Researcher: The target is a NIPSNAP family protein from Micromonospora, and the binder is a 93-residue minibinder.

Target sequence: MRTVQIRTYSVRKGRLDEWVQAWRTLVVPLRREFGFEVHGSWVDRERDAHVWVISYDGDQSFEEANAAYWASPQRKQLGLDPGEFLVGEEVRTVEQVL

Starting binder: GFERALRRILLRGFGPVVPEEEVRRFVRESVPMTPSVFFKAIMAFTLEMLARARAAGVPGASEIFWRTKRQALEAFRQYRVELGDPAPNPIDV

Predicted structure:
């Protein structure tokens, strides 16, 4: 069963472009390697927000696949500390209608 | 405190598949962890518990176990507040 999440991050002032470049270069390829789909990404520059849509459709739950990603040597080796860039998150699990 | 609260959370949630001594060891090891280290440790622990539940044929474990992980993360956040170092929960990216 497919699980779809809309993720919204609040980014530290002045760090939005640097964060998006790091996320695009480091996070997206690894998420795809672990079987996630990345459907799109947007920024709201007025609010310093980064939005993206990620899904998982497999025999595991989204939560199990996500834990495997975080437990992996590859994630540890990314060298990316989200806390350096991000000050908040909102995650909404949604149903796709289009 | 934290150790007692976390032990209670983990035994209630994972109890069907985890010996109490293993929970106590995880709880002791958790005390010096940073938020980032605990975030990864509890995810790995939950994965192991889920694998055991599947091997033992325990029905309905997945929802309970991921709820247990979320409760454990909140207990750790509260513990950091009590230490006077209120770091936010790690952001999942």
């Amino acid at each position: 069963m497919r699980t779809v999440q809309i993720r919204t991050y609040s980014v530290r002032k002045g760090r939005l472009d640097e964060w998006v470049q790091a996320w695009r270069t480091l996070v997206v390829p690894l998420r795809r390697e672990f079987g996630f789909e990345v459907h799109g990404s947007w920024v709201d520059r007025e609010r310093d927000a980064h939005v993206w849509v990620i899904s998982y459709d497999g025999d595991q739950s989204f939560e199990e696949a996500n834990a495997a990603y975080w437990a992996s040597p590859q994630r540890k080796q990314l060298g990316l500390d989200p806390g350096e860039f991000l000050v908040g998150e909102e995650v909404r699990t949604v149903e796709q209608v289009l | 405190g934290f150790e007692r609260a976390l032990r209670r959370i983990l035994l209630r949630g994972f109890g069907p598949v985890v010996p109490e001594e293993e929970v106590r060891r995880f709880v002791r090891e958790s005390v010096p962890m940073t938020p980032s280290v605990f975030f990864k440790a509890i995810m790995a622990f939950t994965l192991e518990m889920l694998a055991r539940a599947r091997a033992a044929g325990v029905p309905g474990a997945s929802e309970i176990f991921w709820r247990t992980k979320r409760q454990a993360l909140e207990a750790f956040r509260q513990y950091r507040v009590e230490l006077g170092d209120p770091a936010p929960n790690p952001i999942d990216v």

What is the site like?

Modeller: It combines a helical face, from target Glu63 to Trp70, with a pocket lined by target Tyr9, Trp19 and Pro82, near Arg7 and Arg31. Binder helices 3 and 4 cover the face, and the binder's C-terminal tail enters the pocket. All structures and outcomes here are computed predictions, not laboratory measurements. Each mutant is compared with the working design, meaning the best so far.

Researcher: Is M43V a gain, a loss or neutral for binding?

Modeller: Neutral, as predicted. Met43, on binder helix 3, lies against target Ala67 and Trp70, whereas the shorter valine only grazes Ala67. Neighbouring contacts shift toward target Glu63 with no net benefit, so methionine stays.

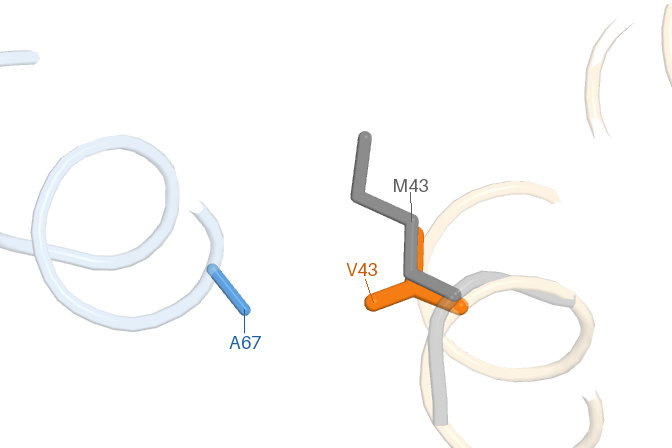
M43V near target Ala67, with the old binder laid onto the new pose, the old side chain gray, the new orange and target residues blue. Throughout, dashed lines are the polar contacts of just the one model drawn; some don't hold up in repeat predictions, and the text doesn't count them.

Researcher: If I introduce F39R, does binding go down?

Modeller: Yes, predicted binding drops. Phe39, on binder helix 3, rests against target Trp70, and the mutant has no reliable pose. The pairing of two aromatic rings probably matters here.

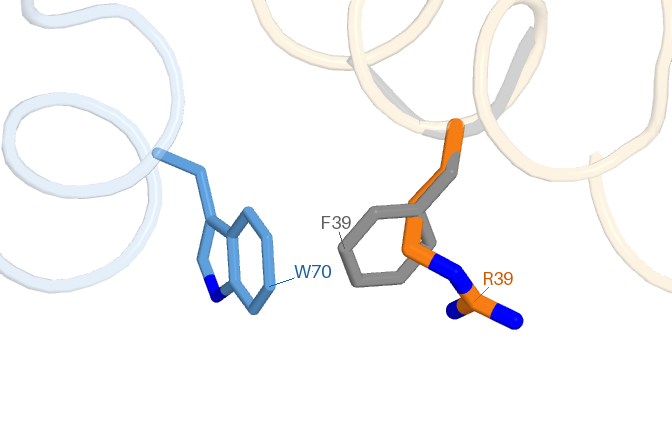
F39R laid onto the earlier design's pose, beside target Trp70.

Researcher: Which binds more tightly, D92V or the working design?

Modeller: The working design, by a large predicted margin. Asp92 in the binder's tail forms salt bridges with target Arg7 and Arg31 and hydrogen bonds with Asn66 and Trp70, plus backbone hydrogen bonds to Arg7, Tyr9 and Glu89. The mutant cannot be placed confidently, presumably because valine offers neither charge nor side-chain hydrogen bonds.

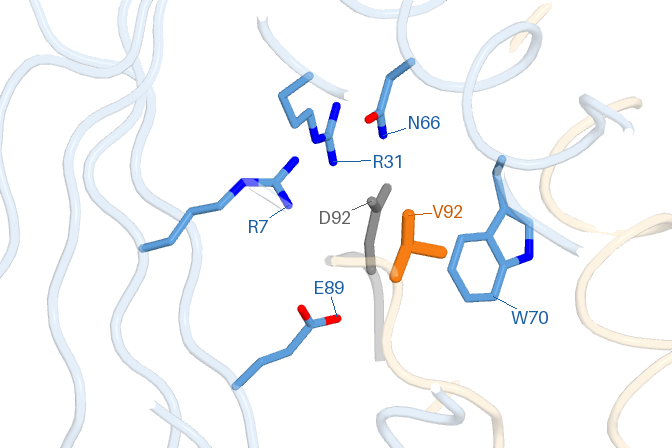
D92V among target Arg7, Arg31, Asn66, Trp70 and Glu89.

Researcher: M43S: keep or toss?

Modeller: Keep; predicted binding improves, and Ser43 joins the working design. Serine retains methionine's contact with target Ala67 but not Trp70. Binder Lys40 reaches target Lys76 and binder Phe65 meets target Glu63, which loses its salt bridge to binder Arg70. Since valine brings no gain, a still smaller, polar residue may let the helices settle better.

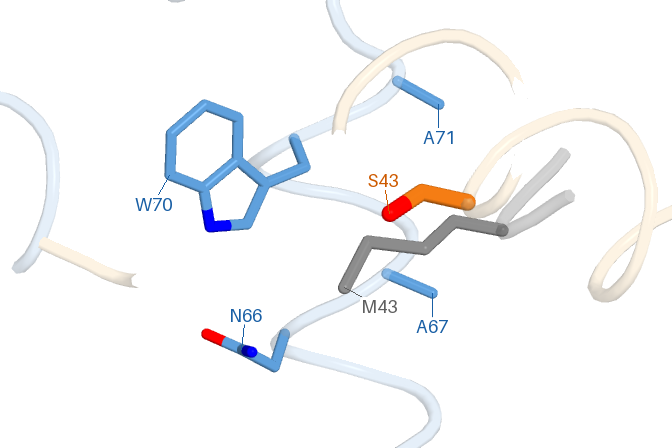
M43S beside target Asn66, Ala67, Trp70 and Ala71.

Researcher: Is V93R a good or bad idea for binding?

Modeller: Bad; predicted affinity falls sharply. The binder's terminal Val93 nestles among target Tyr9, Trp19, Val27 and Pro82. With arginine, no dependable pose emerges. A long, positive side chain likely suits neither this hydrophobic pocket nor the arginines nearby.

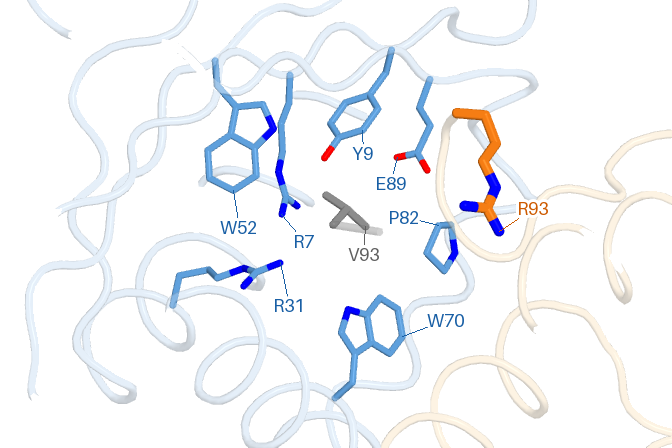
V93R laid onto the earlier design's pose, near target Arg7, Tyr9, Arg31 and Pro82.

Researcher: What happens to binding with A44Y?

Modeller: It is predicted to get much weaker. Ala44, on binder helix 3, just brushes target Ala71, and the mutant's placement is uncertain. There may be no room for a ring between the helices.

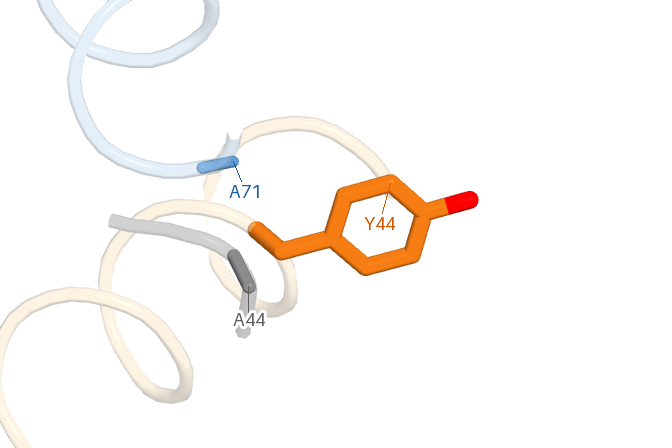
A44Y beside target Ala71.

Researcher: How would you label A87N: gain, loss or neutral?

Modeller: A large predicted gain, so Asn87 is carried forward. In the binder's tail, alanine only skims target Arg12, Gly83 and Leu86, while asparagine hydrogen bonds to Arg12. Binder Lys40 also gains hydrogen bonds to the backbone of target Ala71 and Ser72 and loses a like-charge encounter with target Arg75, so the benefit need not be local.

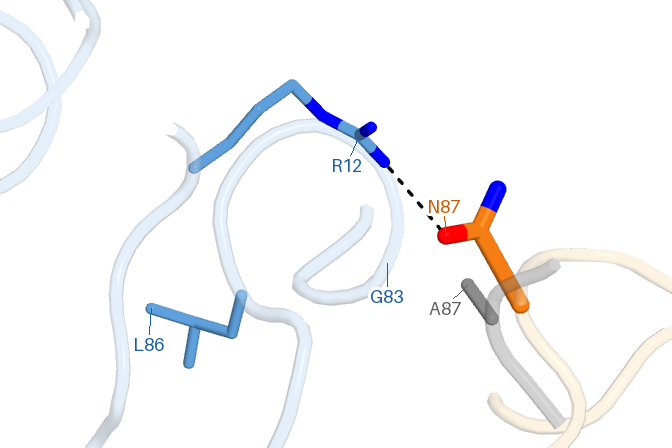
A87N beside target Arg12, Gly83 and Leu86.

Researcher: Does L47A lower binding?

Modeller: Yes, steeply, in the prediction. Leu47, on binder helix 3, covers target Ala67 and Ala68, and the mutant finds no convincing pose. Alanine is probably too short to reach that flat, nonpolar patch.

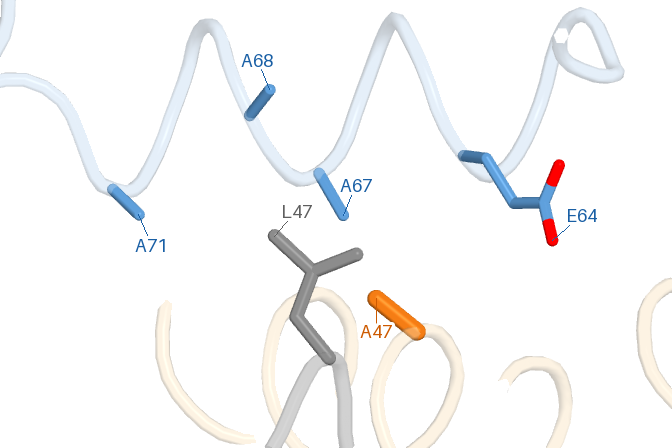
L47A opposite target Glu64, Ala67, Ala68 and Ala71.

Researcher: Between V93A and the working design, which binds more tightly?

Modeller: Neither; they are predicted to be equivalent, and Val93 stays. Alanine loses contact with target Tyr9, Val27 and Arg31, but still touches Trp19 and Pro82 and keeps its backbone hydrogen bond to Tyr69. Binder Ile91 also picks up target Pro82. Partly filling the pocket seems sufficient.

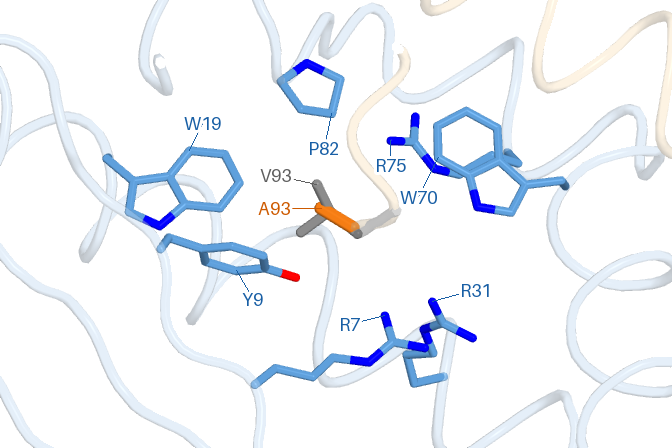
V93A among target Tyr9, Trp19, Arg31 and Pro82.

Researcher: Keep or toss L47Y?

Modeller: Toss; modelled binding is far worse. Leucine's fit over target Ala67 and Ala68 gives way to an uncertain pose. Tyrosine may be too bulky for such close packing.

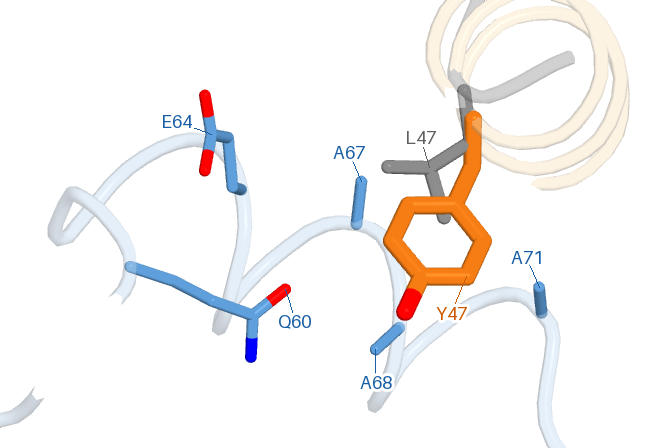
L47Y near target Gln60, Glu64, Ala67, Ala68 and Ala71.

Researcher: L47I: good idea or bad?

Modeller: Bad; predicted binding drops a long way. Isoleucine still touches target Ala67 but trades Ala68 for Glu64. It matches leucine in size and branches closer to the backbone, which suggests that shape matters as well as hydrophobicity.

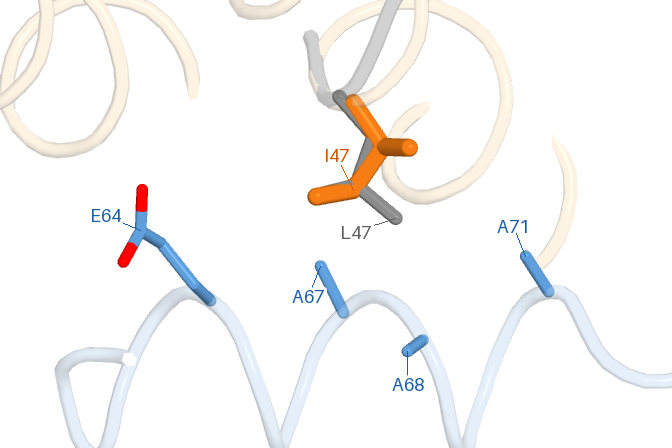
L47I opposite target Glu64, Ala67, Ala68 and Ala71.

Researcher: What happens if we go with K40S?

Modeller: Predicted binding improves, and Ser40 enters the working design. On binder helix 3, lysine hydrogen bonds to the backbone of target Ala71 and Ser72. Serine bonds to the backbone of target Trp70 instead, still contacting Trp70 and Lys76, and binder Ser43 now meets Trp70 too. Removing a positive charge beside target Lys76 may also help.

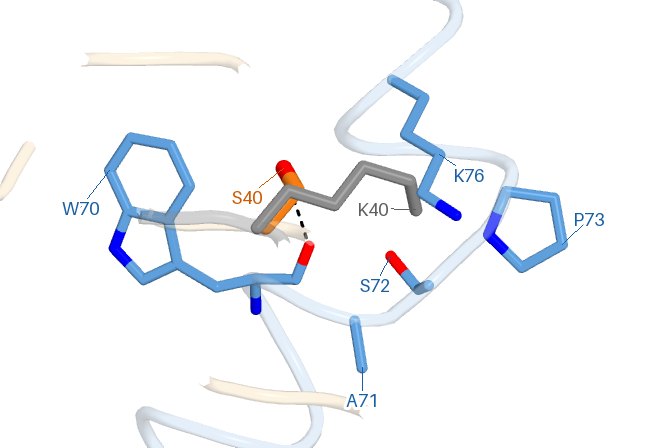
K40S beside target Trp70, Ala71, Ser72 and Lys76.

Researcher: Gain, loss or neutral for L50N?

Modeller: Neutral in the prediction, so Leu50 remains. On binder helix 3, leucine leans on target Glu64, while asparagine finds no lasting partner. Binder Trp66 gains contacts on that target helix as binder Phe65 loses some, perhaps evening things out.

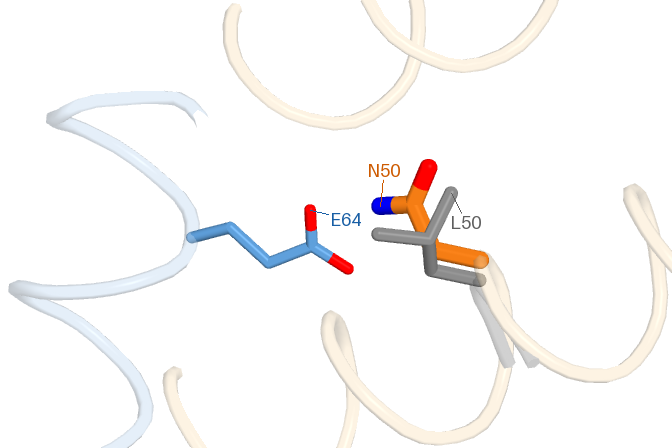
L50N beside target Glu64.

Researcher: If I introduce K69I, does binding fall?

Modeller: No, it is expected to hold steady. Lys69, on binder helix 4, only grazes target Glu63, Asn66 and Ala67, and isoleucine grazes Ala67 alone. The charge apparently contributes little, and the replacement is not adopted.

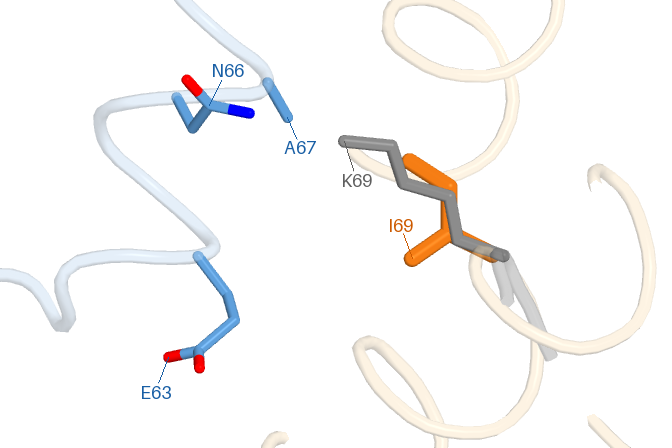
K69I near target Glu63, Asn66 and Ala67.

Researcher: Which holds the target more tightly, K69Y or the working design?

Modeller: Neither; their computed binding is similar, and lysine stays. The ring hardly reaches target Glu63 and Ala67. Binder Ser43 and Trp66 gain contacts while Leu50 and Phe65 lose some, with no evident advantage.

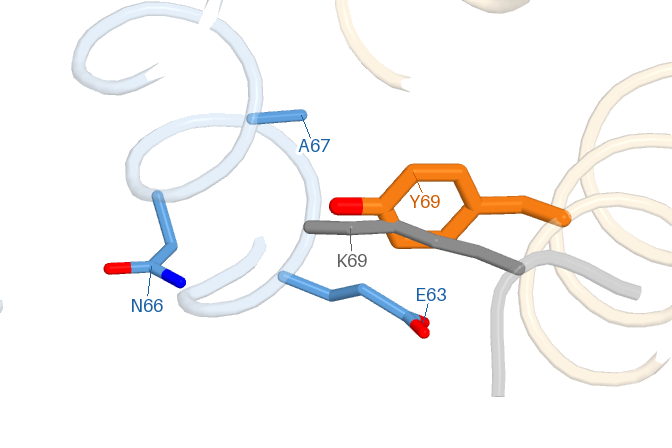
K69Y near target Glu63, Asn66 and Ala67.

Researcher: For binding, is K69L one to keep or toss?

Modeller: Either; predicted binding is about the same, so the working design stands. Of lysine's faint contacts, leucine retains only target Ala67. This binder position appears peripheral.

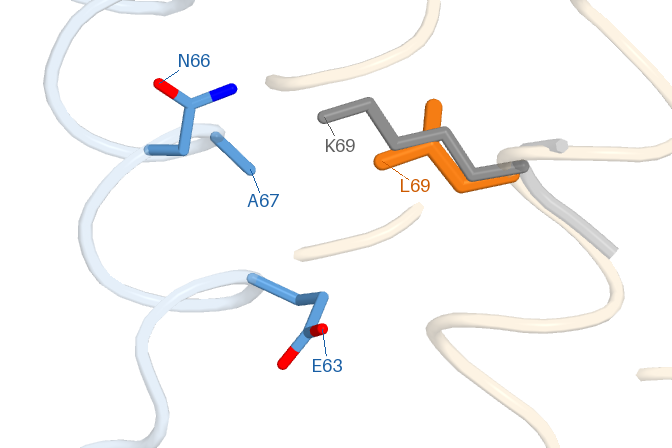
K69L near target Glu63, Asn66 and Ala67.

Researcher: Would V93Y be a good idea or a bad one?

Modeller: A bad one; predicted binding weakens. Tyrosine keeps valine's contacts with target Tyr9, Trp19 and Pro82, adds Val27 and Trp70, and hydrogen bonds to Arg75 and the Leu80 backbone. However, its own backbone loses the hydrogen bond to target Arg31. The large ring may seat the tail less well despite touching more.

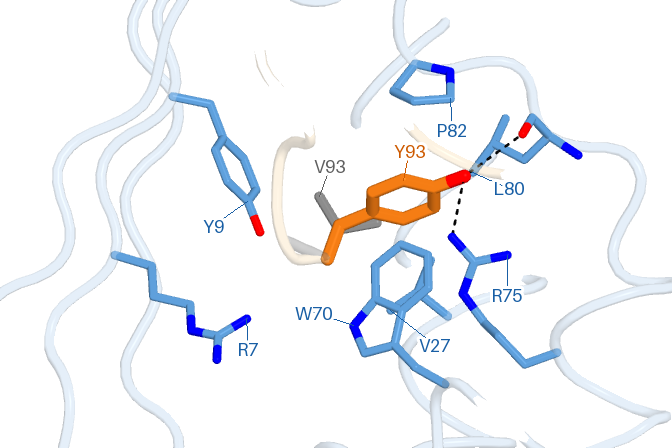
V93Y among target Tyr9, Val27, Trp70, Arg75, Leu80 and Pro82.

Researcher: What does L47A do to binding now that the binder carries Ser40?

Modeller: Predicted binding again becomes far weaker. This time there is a pose, in which alanine has no stable contact with the target, where leucine covers Ala67 and Ala68. That supports the inference that it is too short.

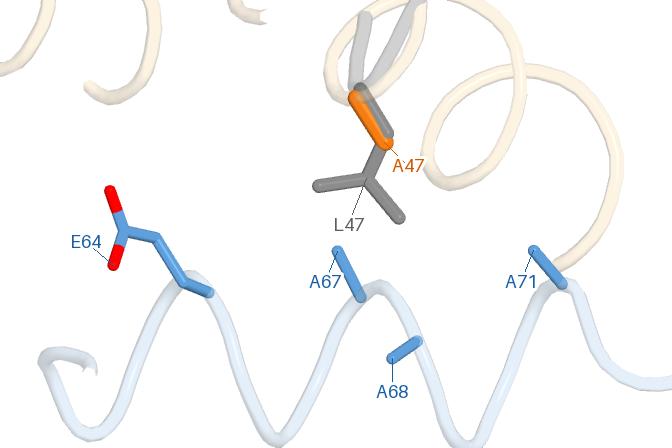
L47A facing target Glu64, Ala67, Ala68 and Ala71.

Researcher: Is N87A a gain, a loss or neutral?

Modeller: Neutral, as modelled, so Asn87 stays. Alanine loses the hydrogen bond to target Arg12 and keeps the contact with Gly83. The contacts don't explain why reversing a large gain costs so little, though the binder now has Ser40, and the earlier benefit may depend on Lys40.

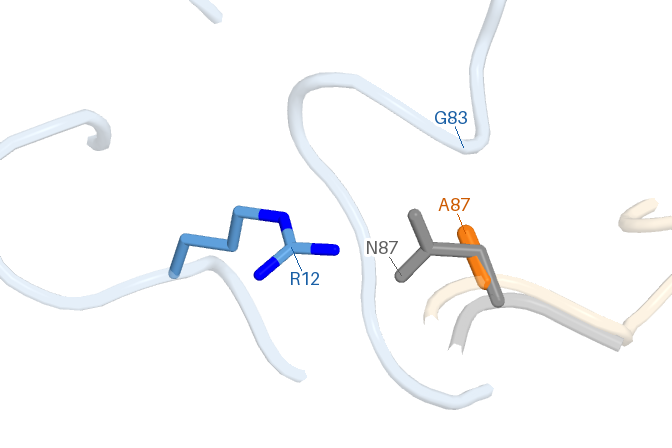
N87A beside target Arg12 and Gly83.

Researcher: Which design is best overall?

Modeller: The one carrying K40S/M43S/A87N. It is predicted to bind far better than the start, with a confidently modelled interface.

Its sequence: GFERALRRILLRGFGPVVPEEEVRRFVRESVPMTPSVFFSAISAFTLEMLARARAAGVPGASEIFWRTKRQALEAFRQYRVELGDPNPNPIDV

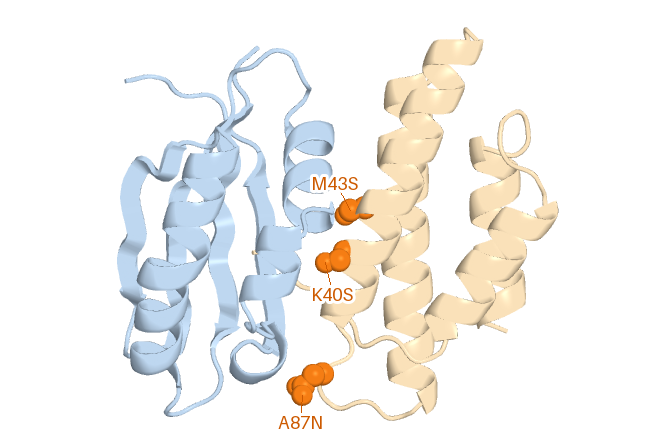
The whole final complex, with the target pale blue, the binder pale orange and the K40S/M43S/A87N side chains as orange spheres.

Researcher: What does this target want from a binder?

Modeller: In the binder's tail, the predictions favor aspartate at 92, pairing with target Arg7 and Arg31, and a small nonpolar residue at 93, either valine or alanine. Asparagine at 87 can reach target Arg12, though its value seems to depend on context.

On binder helix 3, they favor phenylalanine at 39 against target Trp70, leucine specifically at 47 over target Ala67 and Ala68, and small residues between them: serine at 40 and 43, alanine at 44. Binder positions 50 and 69 tolerate the replacements tried.

They argue against swapping binder Asp92 for a nonpolar residue, putting arginine at 39 or 93, adding a bulky ring at 44, 47 or 93, and shortening or rebranching Leu47.